Biochemist: The target is N-glycosidase YbiA: MDDEPLLFYRVGDEFGEFSNFAAYPIRVDGKRWPTSEHYFQAQKFARAKDASKHVEAIRTVRSPMVAARMGRDRKRPLRRDWESVKDQVMMKALRAKFEQHADLRALLLSTGERELVEHTVNDRYWADGGDGSGKNKLGRLLMRLRDELRA

The starting minibinder is: MEELEEEELKGDGSEEGVRRLEENFAFRGFKTQANKVLKIAKAGEPPSEQDLENFEEATKEFIEAIEKMKEEAKR

Modelled complex:
Amino acid sequence: MDDEPLLFYRVGDEFGEFSNFAAYPIRVDGKRWPTSEHYFQAQKFARAKDASKHVEAIRTVRSPMVAARMGRDRKRPLRRDWESVKDQVMMKALRAKFEQHADLRALLLSTGERELVEHTVNDRYWADGGDGSGKNKLGRLLMRLRDELRA
Amino acid sequence: MEELEEEELKGDGSEEGVRRLEENFAFRGFKTQANKVLKIAKAGEPPSEQDLENFEEATKEFIEAIEKMKEEAKR
């Protein structure tokens, strides 16, 4: 059993399936989302002014990269409680992803007790900041989900 | 300030840049879902209705991307 931390980031690399950009559609709230990234970004505008317009615009683009750009667009009305709910929103997306794709569930469980780390200089909250100083919230939620799925 | 992914450095938010990102994902999506169905078949299990629906949708998006690329090649 390899106890070395598992680093992931790019969809095309080993364990790229753990990326929110990976092409694993999910069904949440009665709708199909092309990736977990689409769902996450769209929820930024749920309950905001013209919420349905923004949510549908993000859900219907094909690329998670485009969805992410839309979610970072400061001209869109971010929901007031975003910072307090974003971890819960991410976890809901991850549960859907790993419960709805049996191969992903098996892959996540196959990582045993290894630390899971989103490894990139581009993000210090969801990822490790490249140098391990980031919060790695995505990896921590995945490890929590792994424990939940094992039970 | 939002951080940019490496792939986003080549996208400038223009209509053409968005189109290229959409085409790229259509190819990756097709590859991902086709490989998933193939792996399930090798394991001797029938793909679920949801797996087949996901593959069908990815296939439609892939075909649409090819059609757009063929139109671009005419120019």

Structural biologist: Every structure and binding effect here is a prediction, and none is measured.

Biochemist: The first candidate is E22N. Binder Glu22 lies against target Arg62 and Ser63, hydrogen-bonding to both backbones. Is this swap likely to strengthen binding?

Structural biologist: No, it probably weakens it. Asn22 keeps the Ser63 bond but loses the one to Arg62, and binder Glu8 leaves target Met65. Either loss might contribute.

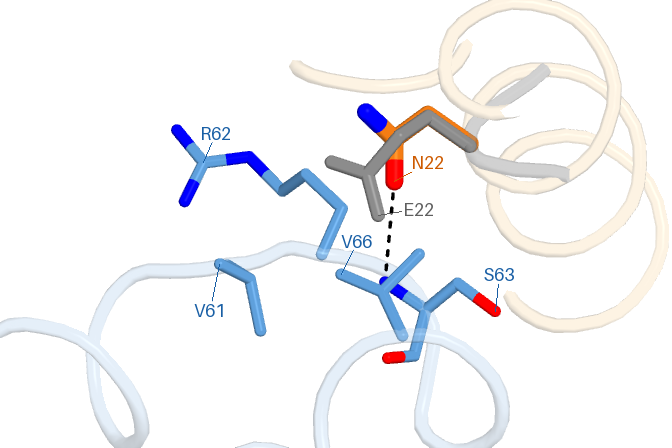
E22N near target Arg62 and Ser63, with the old side chain gray, the new one orange and target residues blue. Each close-up shows one of several predicted models, with close polar atoms joined by dashes; the discussion ignores those that don't recur across predictions.

Biochemist: Binder Gln33 hydrogen-bonds to the backbone of target Ala23, and binder Gln50 to target Arg27. Does Q33R/Q50F undermine what the running best does well?

Structural biologist: Yes, severely, in the prediction. No reliable pose emerges, so I cannot describe new contacts or apportion the blame.

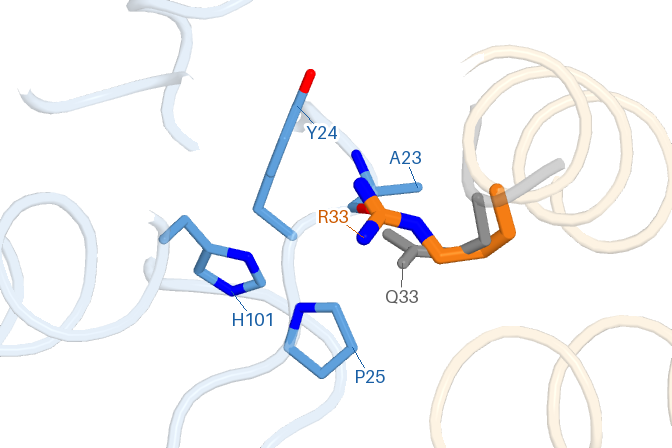
Q33R near target Ala23, Tyr24, Pro25 and His101.

Biochemist: E6I/Q50E changes binder Glu6, which has no steady contact, and that same Gln50. What is the expected effect?

Structural biologist: It is expected to diminish binding. Ile6 meets target Met65, but Glu50 finds no stable partner, and binder Glu53 loses its salt bridge to target Arg27. Those losses may outweigh the hydrophobic gain.

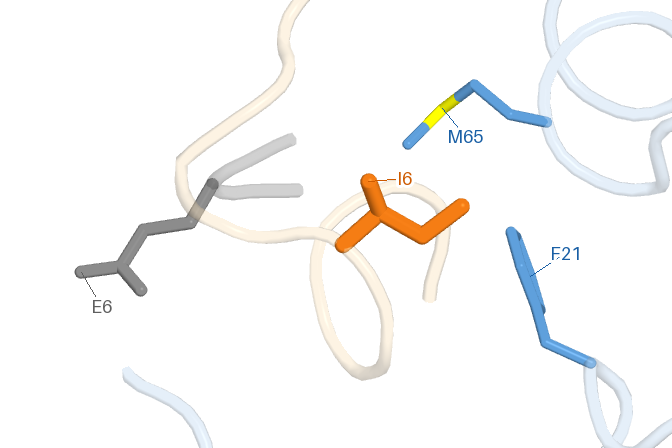
E6I near target Phe21 and Met65, with the old binder overlaid on the new pose.

Biochemist: Glu8, in the binder's first helix, rests on target Met65 and makes a backbone hydrogen bond with target Arg69. Briefly: E8I and binding?

Structural biologist: No real effect is predicted. Ile8 contacts target Phe21 and Met65 but drops the hydrogen bond, perhaps an even trade.

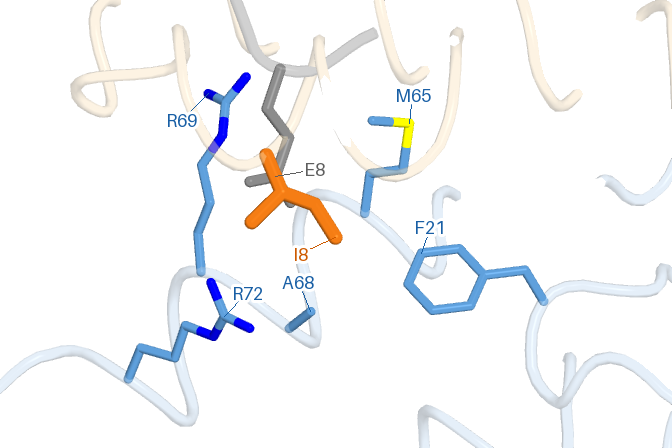
E8I near target Phe21, Met65 and Arg69.

Biochemist: Gly11, in a binder loop, also bonds to target Arg69 through backbone. True or false: G11A changes binding very little.

Structural biologist: False; predicted binding deteriorates. Ala11 keeps that bond, yet binder Gln50 and Glu53 lose their polar links to target Arg27. Glycine may permit a loop shape that positions the binder, but the local contacts offer no explanation.

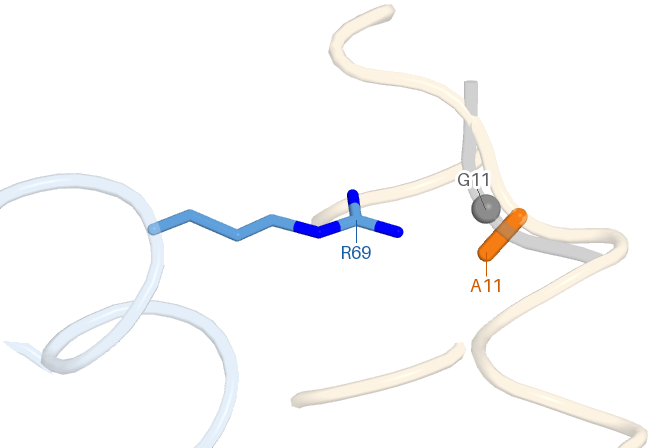
G11A beside target Arg69.

Biochemist: Glu57, in the binder's third helix, lies against target Arg32. Does E57I reduce binding?

Structural biologist: No, it is predicted to increase it, and this candidate becomes the running best. Ile57 touches the same arginine. The glutamate forms no salt bridge there, so a hydrophobic side chain may better suit the arginine's aliphatic stem.

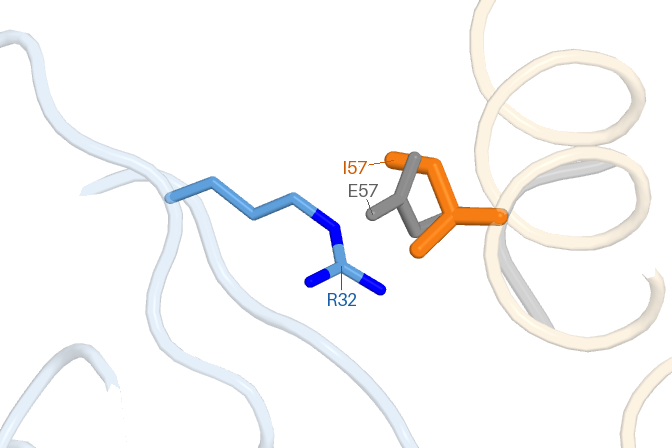
E57I beside target Arg32.

Biochemist: Binder Glu53 forms that salt bridge with target Arg27. Is E53Y likely to strengthen binding?

Structural biologist: No, it probably weakens it greatly, and the pose becomes uncertain. A bulky, neutral ring cannot replace the charge pairing, which may be what secures this helix.

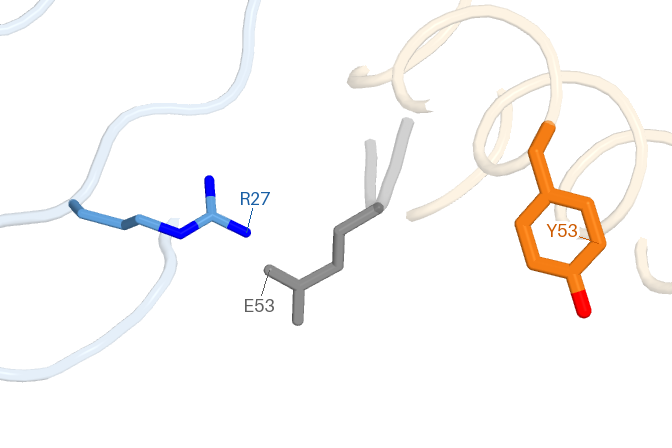
E53Y beside target Arg27, overlaid on the running best's pose.

Biochemist: Val18, in the binder's second helix, only grazes target Val66. Does V18I undermine the running best?

Structural biologist: No, it keeps pace in the model. Ile18 brushes target Val66 and Arg69, presumably too lightly to matter.

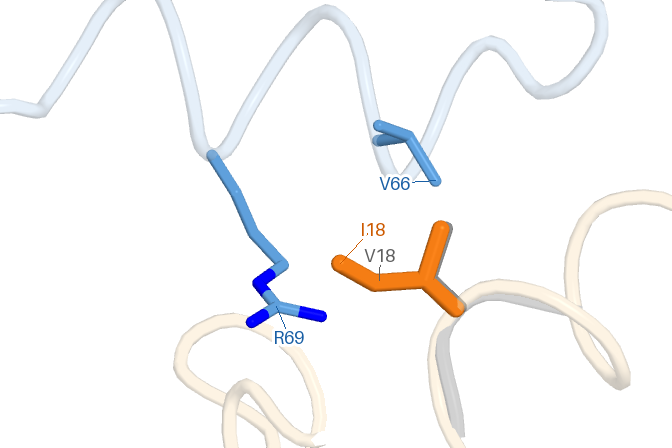
V18I near target Val66 and Arg69.

Biochemist: Binder Phe25 nestles among target Ala23, Thr35, Arg62, Ser63 and Pro64, while binder Glu22 contacts target Val61 through Ser63. What should I expect from E22N/F25Q?

Structural biologist: A large predicted loss of binding, with no dependable pose. Replacing a well-surrounded aromatic ring with a polar amide is a plausible cause, though this candidate does not separate the swaps.

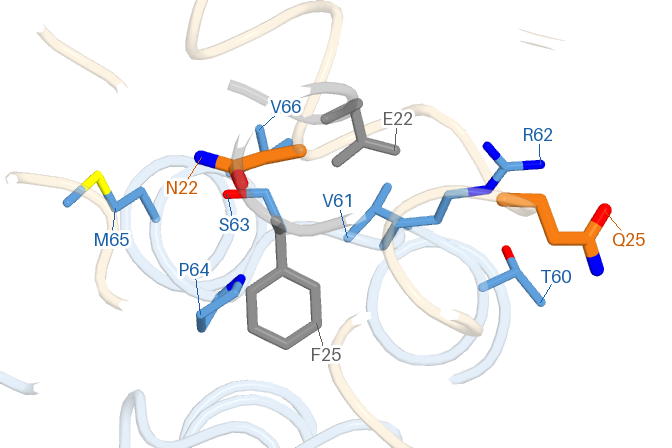
F25Q and E22N near target Arg62, Ser63 and Pro64, overlaid on the running best's pose.

Biochemist: Binder Asn54 touches target Pro25 and hydrogen-bonds to target Arg27. How about N54D?

Structural biologist: Essentially no predicted effect. Asp54 stays on Pro25 and forms salt bridges with target Arg27 and Arg32. The cost of stripping water from the charges may cancel their attraction.

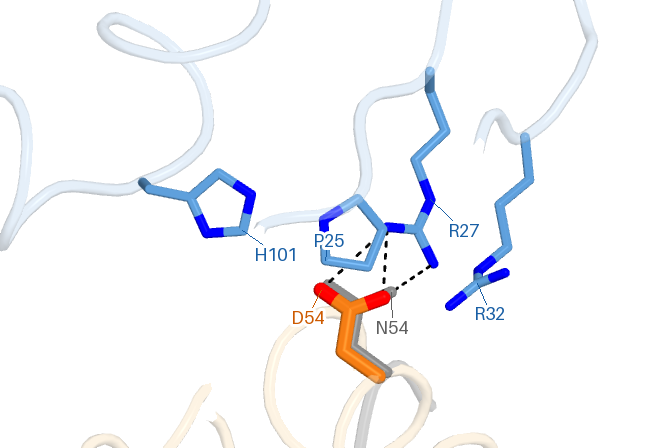
N54D near target Pro25, Arg27 and Arg32.

Biochemist: Binder Gln50 lies against and bonds to target Arg27, and binder Glu61 forms a salt bridge with target Arg62. True or false: Q50F/E61D changes binding very little.

Structural biologist: False; predicted binding improves, and both swaps join the running best. Phe50 spreads across target Arg27, Gln100 and His101, Asp61 keeps the salt bridge, and binder Leu4 gains contact with target Phe21. The ring's broader packing may help, but neither swap is isolated. Since Phe50 is tolerated here, Q33R becomes the likelier culprit in Q33R/Q50F.

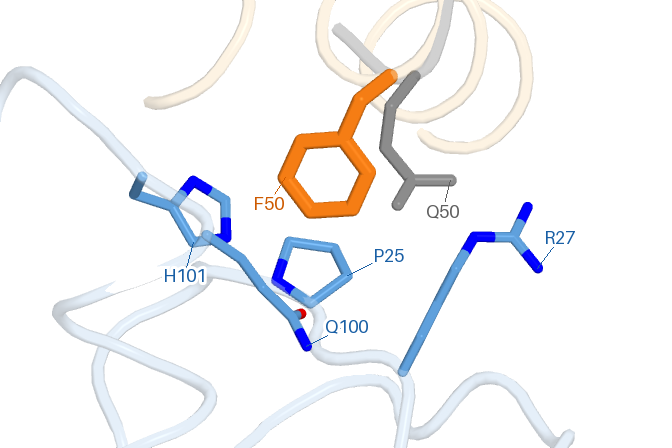
Q50F near target Arg27, Gln100 and His101.

Biochemist: Binder Lys10 has no steady partner, and binder Glu22 still bonds to the backbone of target Arg62 and Ser63. Does K10D/E22N reduce binding?

Structural biologist: No, predicted binding holds. Asp10 finds no lasting contact either, and Asn22 touches Arg62 but bonds only to Ser63. Binder Leu4 leaves target Met65. The losses appear affordable here.

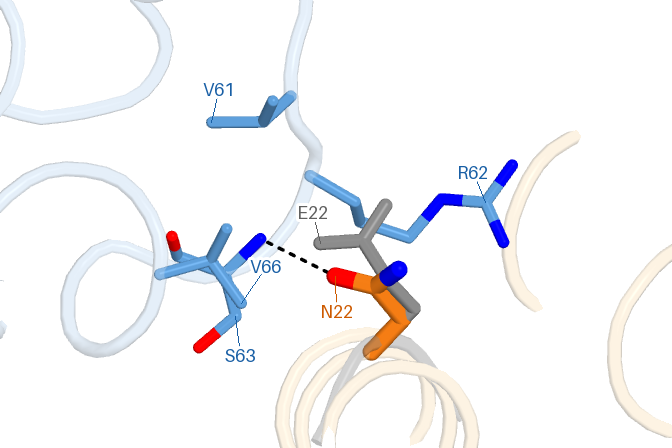
E22N near target Val61, Arg62, Ser63 and Val66.

Biochemist: Binder Ala26 makes no consistent target contact. Is A26S likely to strengthen binding?

Structural biologist: No, it is probably neutral. Ser26 just skims target Arg62, and its hydroxyl gains no hydrogen bond to the target.

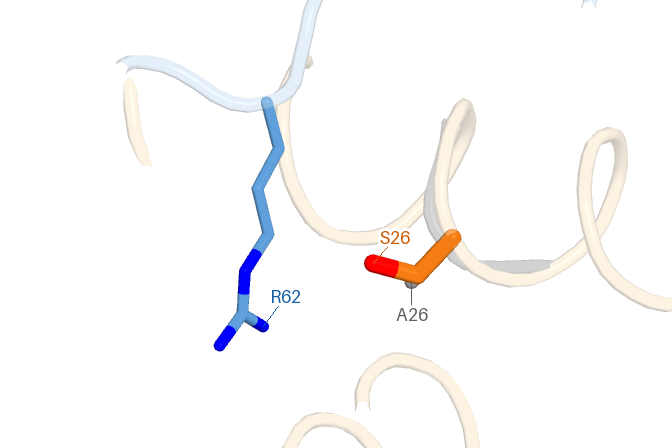
A26S beside target Arg62.

Biochemist: Back to binder Phe25, seated between target Ala23, Thr35 and the Arg62 to Pro64 stretch. Does F25A undermine the running best?

Structural biologist: Yes, the model shows a large drop. Ala25 holds no steady contact, the binder shifts, and its Leu4 comes off target Met65. With this swap isolated, I infer that the ring anchors the pose by filling space a methyl group cannot.

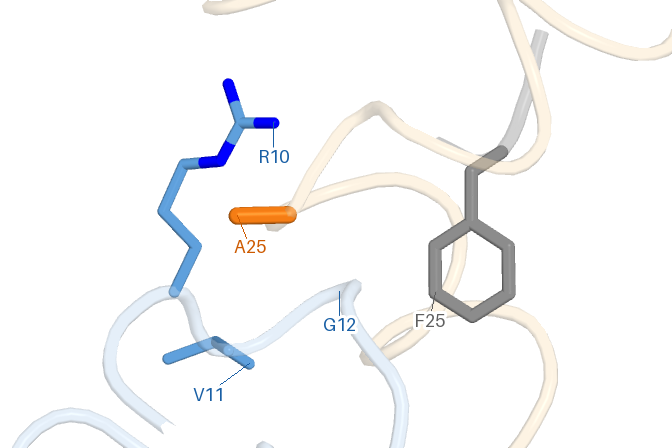
F25A with target Arg10, Val11 and Gly12, the old binder overlaid on the new pose.

Biochemist: E22R/F25A changes that ring together with binder Glu22, the partner of the target's Arg62 and Ser63 backbone. What is the expected effect?

Structural biologist: It is expected to diminish binding, though less than F25A alone. Arg22 touches Arg62 without the hydrogen bonds, and Ala25 reaches only Arg62 and Ser63. Binder Leu4 again leaves target Met65. Binder Met1 gains a backbone bond with target Asp123, and binder Lys68 moves away from the like-charged Arg62. These may soften the loss, though how Arg22 brings that about is unclear.

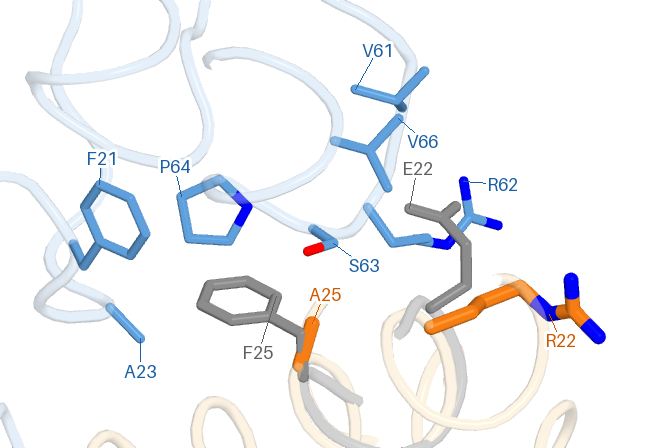
F25A and E22R near target Ala23, Arg62, Ser63 and Pro64.

Biochemist: Binder Glu53 pairs with target Arg27, and binder Asn54 rests on target Pro25. Briefly: E53L/N54R and binding?

Structural biologist: It sharply impairs predicted binding, leaving no trustworthy pose. Removing an acid and adding a base near target Arg27 and Arg32 could turn attraction into repulsion. That fits E53Y, although either swap could contribute.

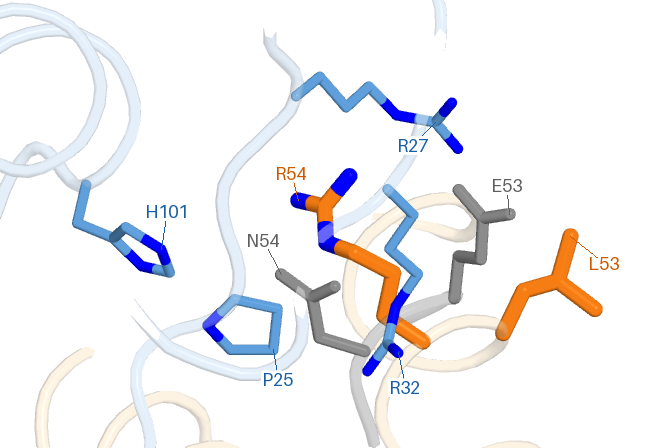
N54R and E53L near target Pro25, Arg27 and Arg32, overlaid on the running best's pose.

Biochemist: Now E22N alone on the present running best, where binder Glu22 bonds to the backbone of target Arg62 and Ser63. True or false: binding changes very little.

Structural biologist: True, as predicted. Asn22 keeps the Ser63 bond and still touches Arg62. The same swap sets back the starting design, so its cost seems to depend on the surrounding interface.

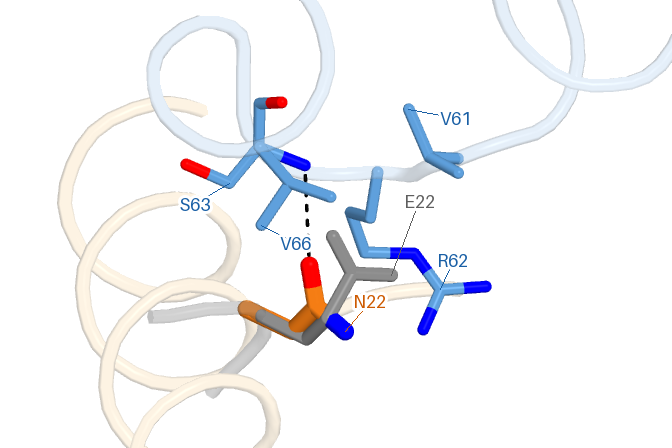
E22N beside target Arg62 and Ser63.

Biochemist: E22D/F25Q replaces that glutamate and the binder ring that spans target Ala23, Thr35 and Arg62 to Pro64. Does it reduce binding?

Structural biologist: Yes, a reduction is predicted. Asp22 makes the same contacts as Asn22, while Gln25 retains Arg62 to Pro64 but misses Ala23 and Thr35. Losing the ring is the likelier cause, though E22D is never tried alone.

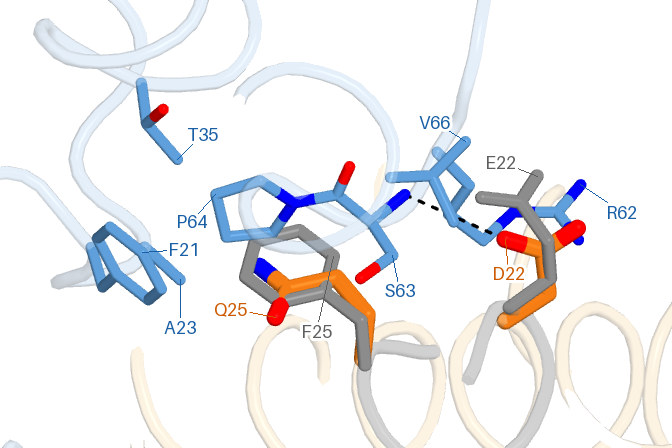
F25Q and E22D near target Ala23, Thr35, Arg62, Ser63 and Pro64.

Biochemist: Leu4, in the binder's opening loop, touches target Phe21 and Met65 and makes backbone hydrogen bonds with target Tyr9 and Asn122. Is L4E likely to strengthen binding?

Structural biologist: No, it is probably neutral. Glu4 keeps the Tyr9 bond and forms a salt bridge with target Arg10, while binder Glu5 takes over at Met65. The loop seems able to rearrange and compensate.

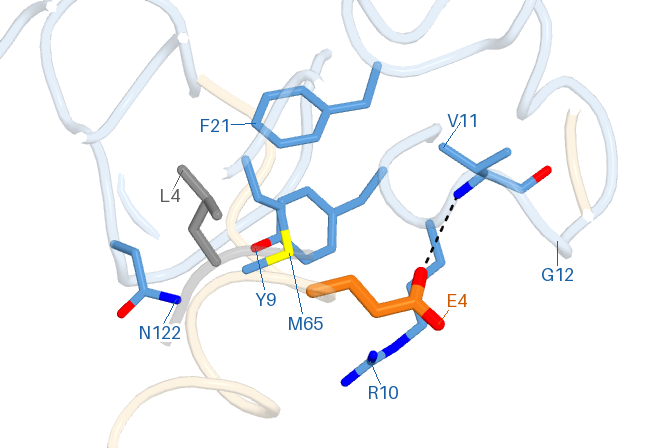
L4E near target Tyr9, Arg10, Phe21, Met65 and Asn122.

Biochemist: Which design comes out best overall?

Structural biologist: The one carrying Q50F/E57I/E61D, which has a confidently modelled interface and is predicted to bind far better than the start: MEELEEEELKGDGSEEGVRRLEENFAFRGFKTQANKVLKIAKAGEPPSEFDLENFEIATKDFIEAIEKMKEEAKR

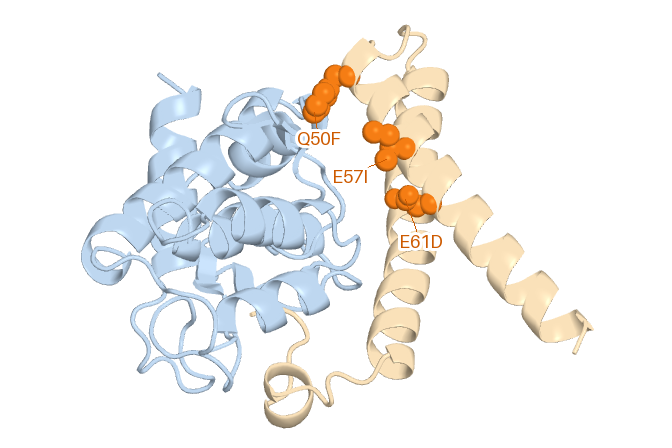
The final complex, with the target pale blue, the binder pale orange and side chains that differ from the start as orange spheres.

Biochemist: What does this target want from a binder?

Structural biologist: The predictions favor an aromatic ring at binder position 25, against target Ala23, Thr35 and Arg62 to Pro64, and an acid at 53, paired with target Arg27. They favor hydrophobic isoleucine at 57, against target Arg32, and phenylalanine at 50 together with aspartate at 61, facing target Arg27 and Arg62 respectively.

They also favor keeping binder Gly11 and, less certainly, Gln33, which bonds to the backbone of target Ala23. Binder position 22 accepts glutamate or, in the improved design, asparagine. Binder positions 4, 8, 10, 18 and 26 tolerate the swaps tried, as does 54 with aspartate.

The predictions argue against a small or polar side chain at binder position 25 and against losing the acid at 53. On evidence from paired swaps only, they also discourage arginine at 33 or 54 and glutamate at 50.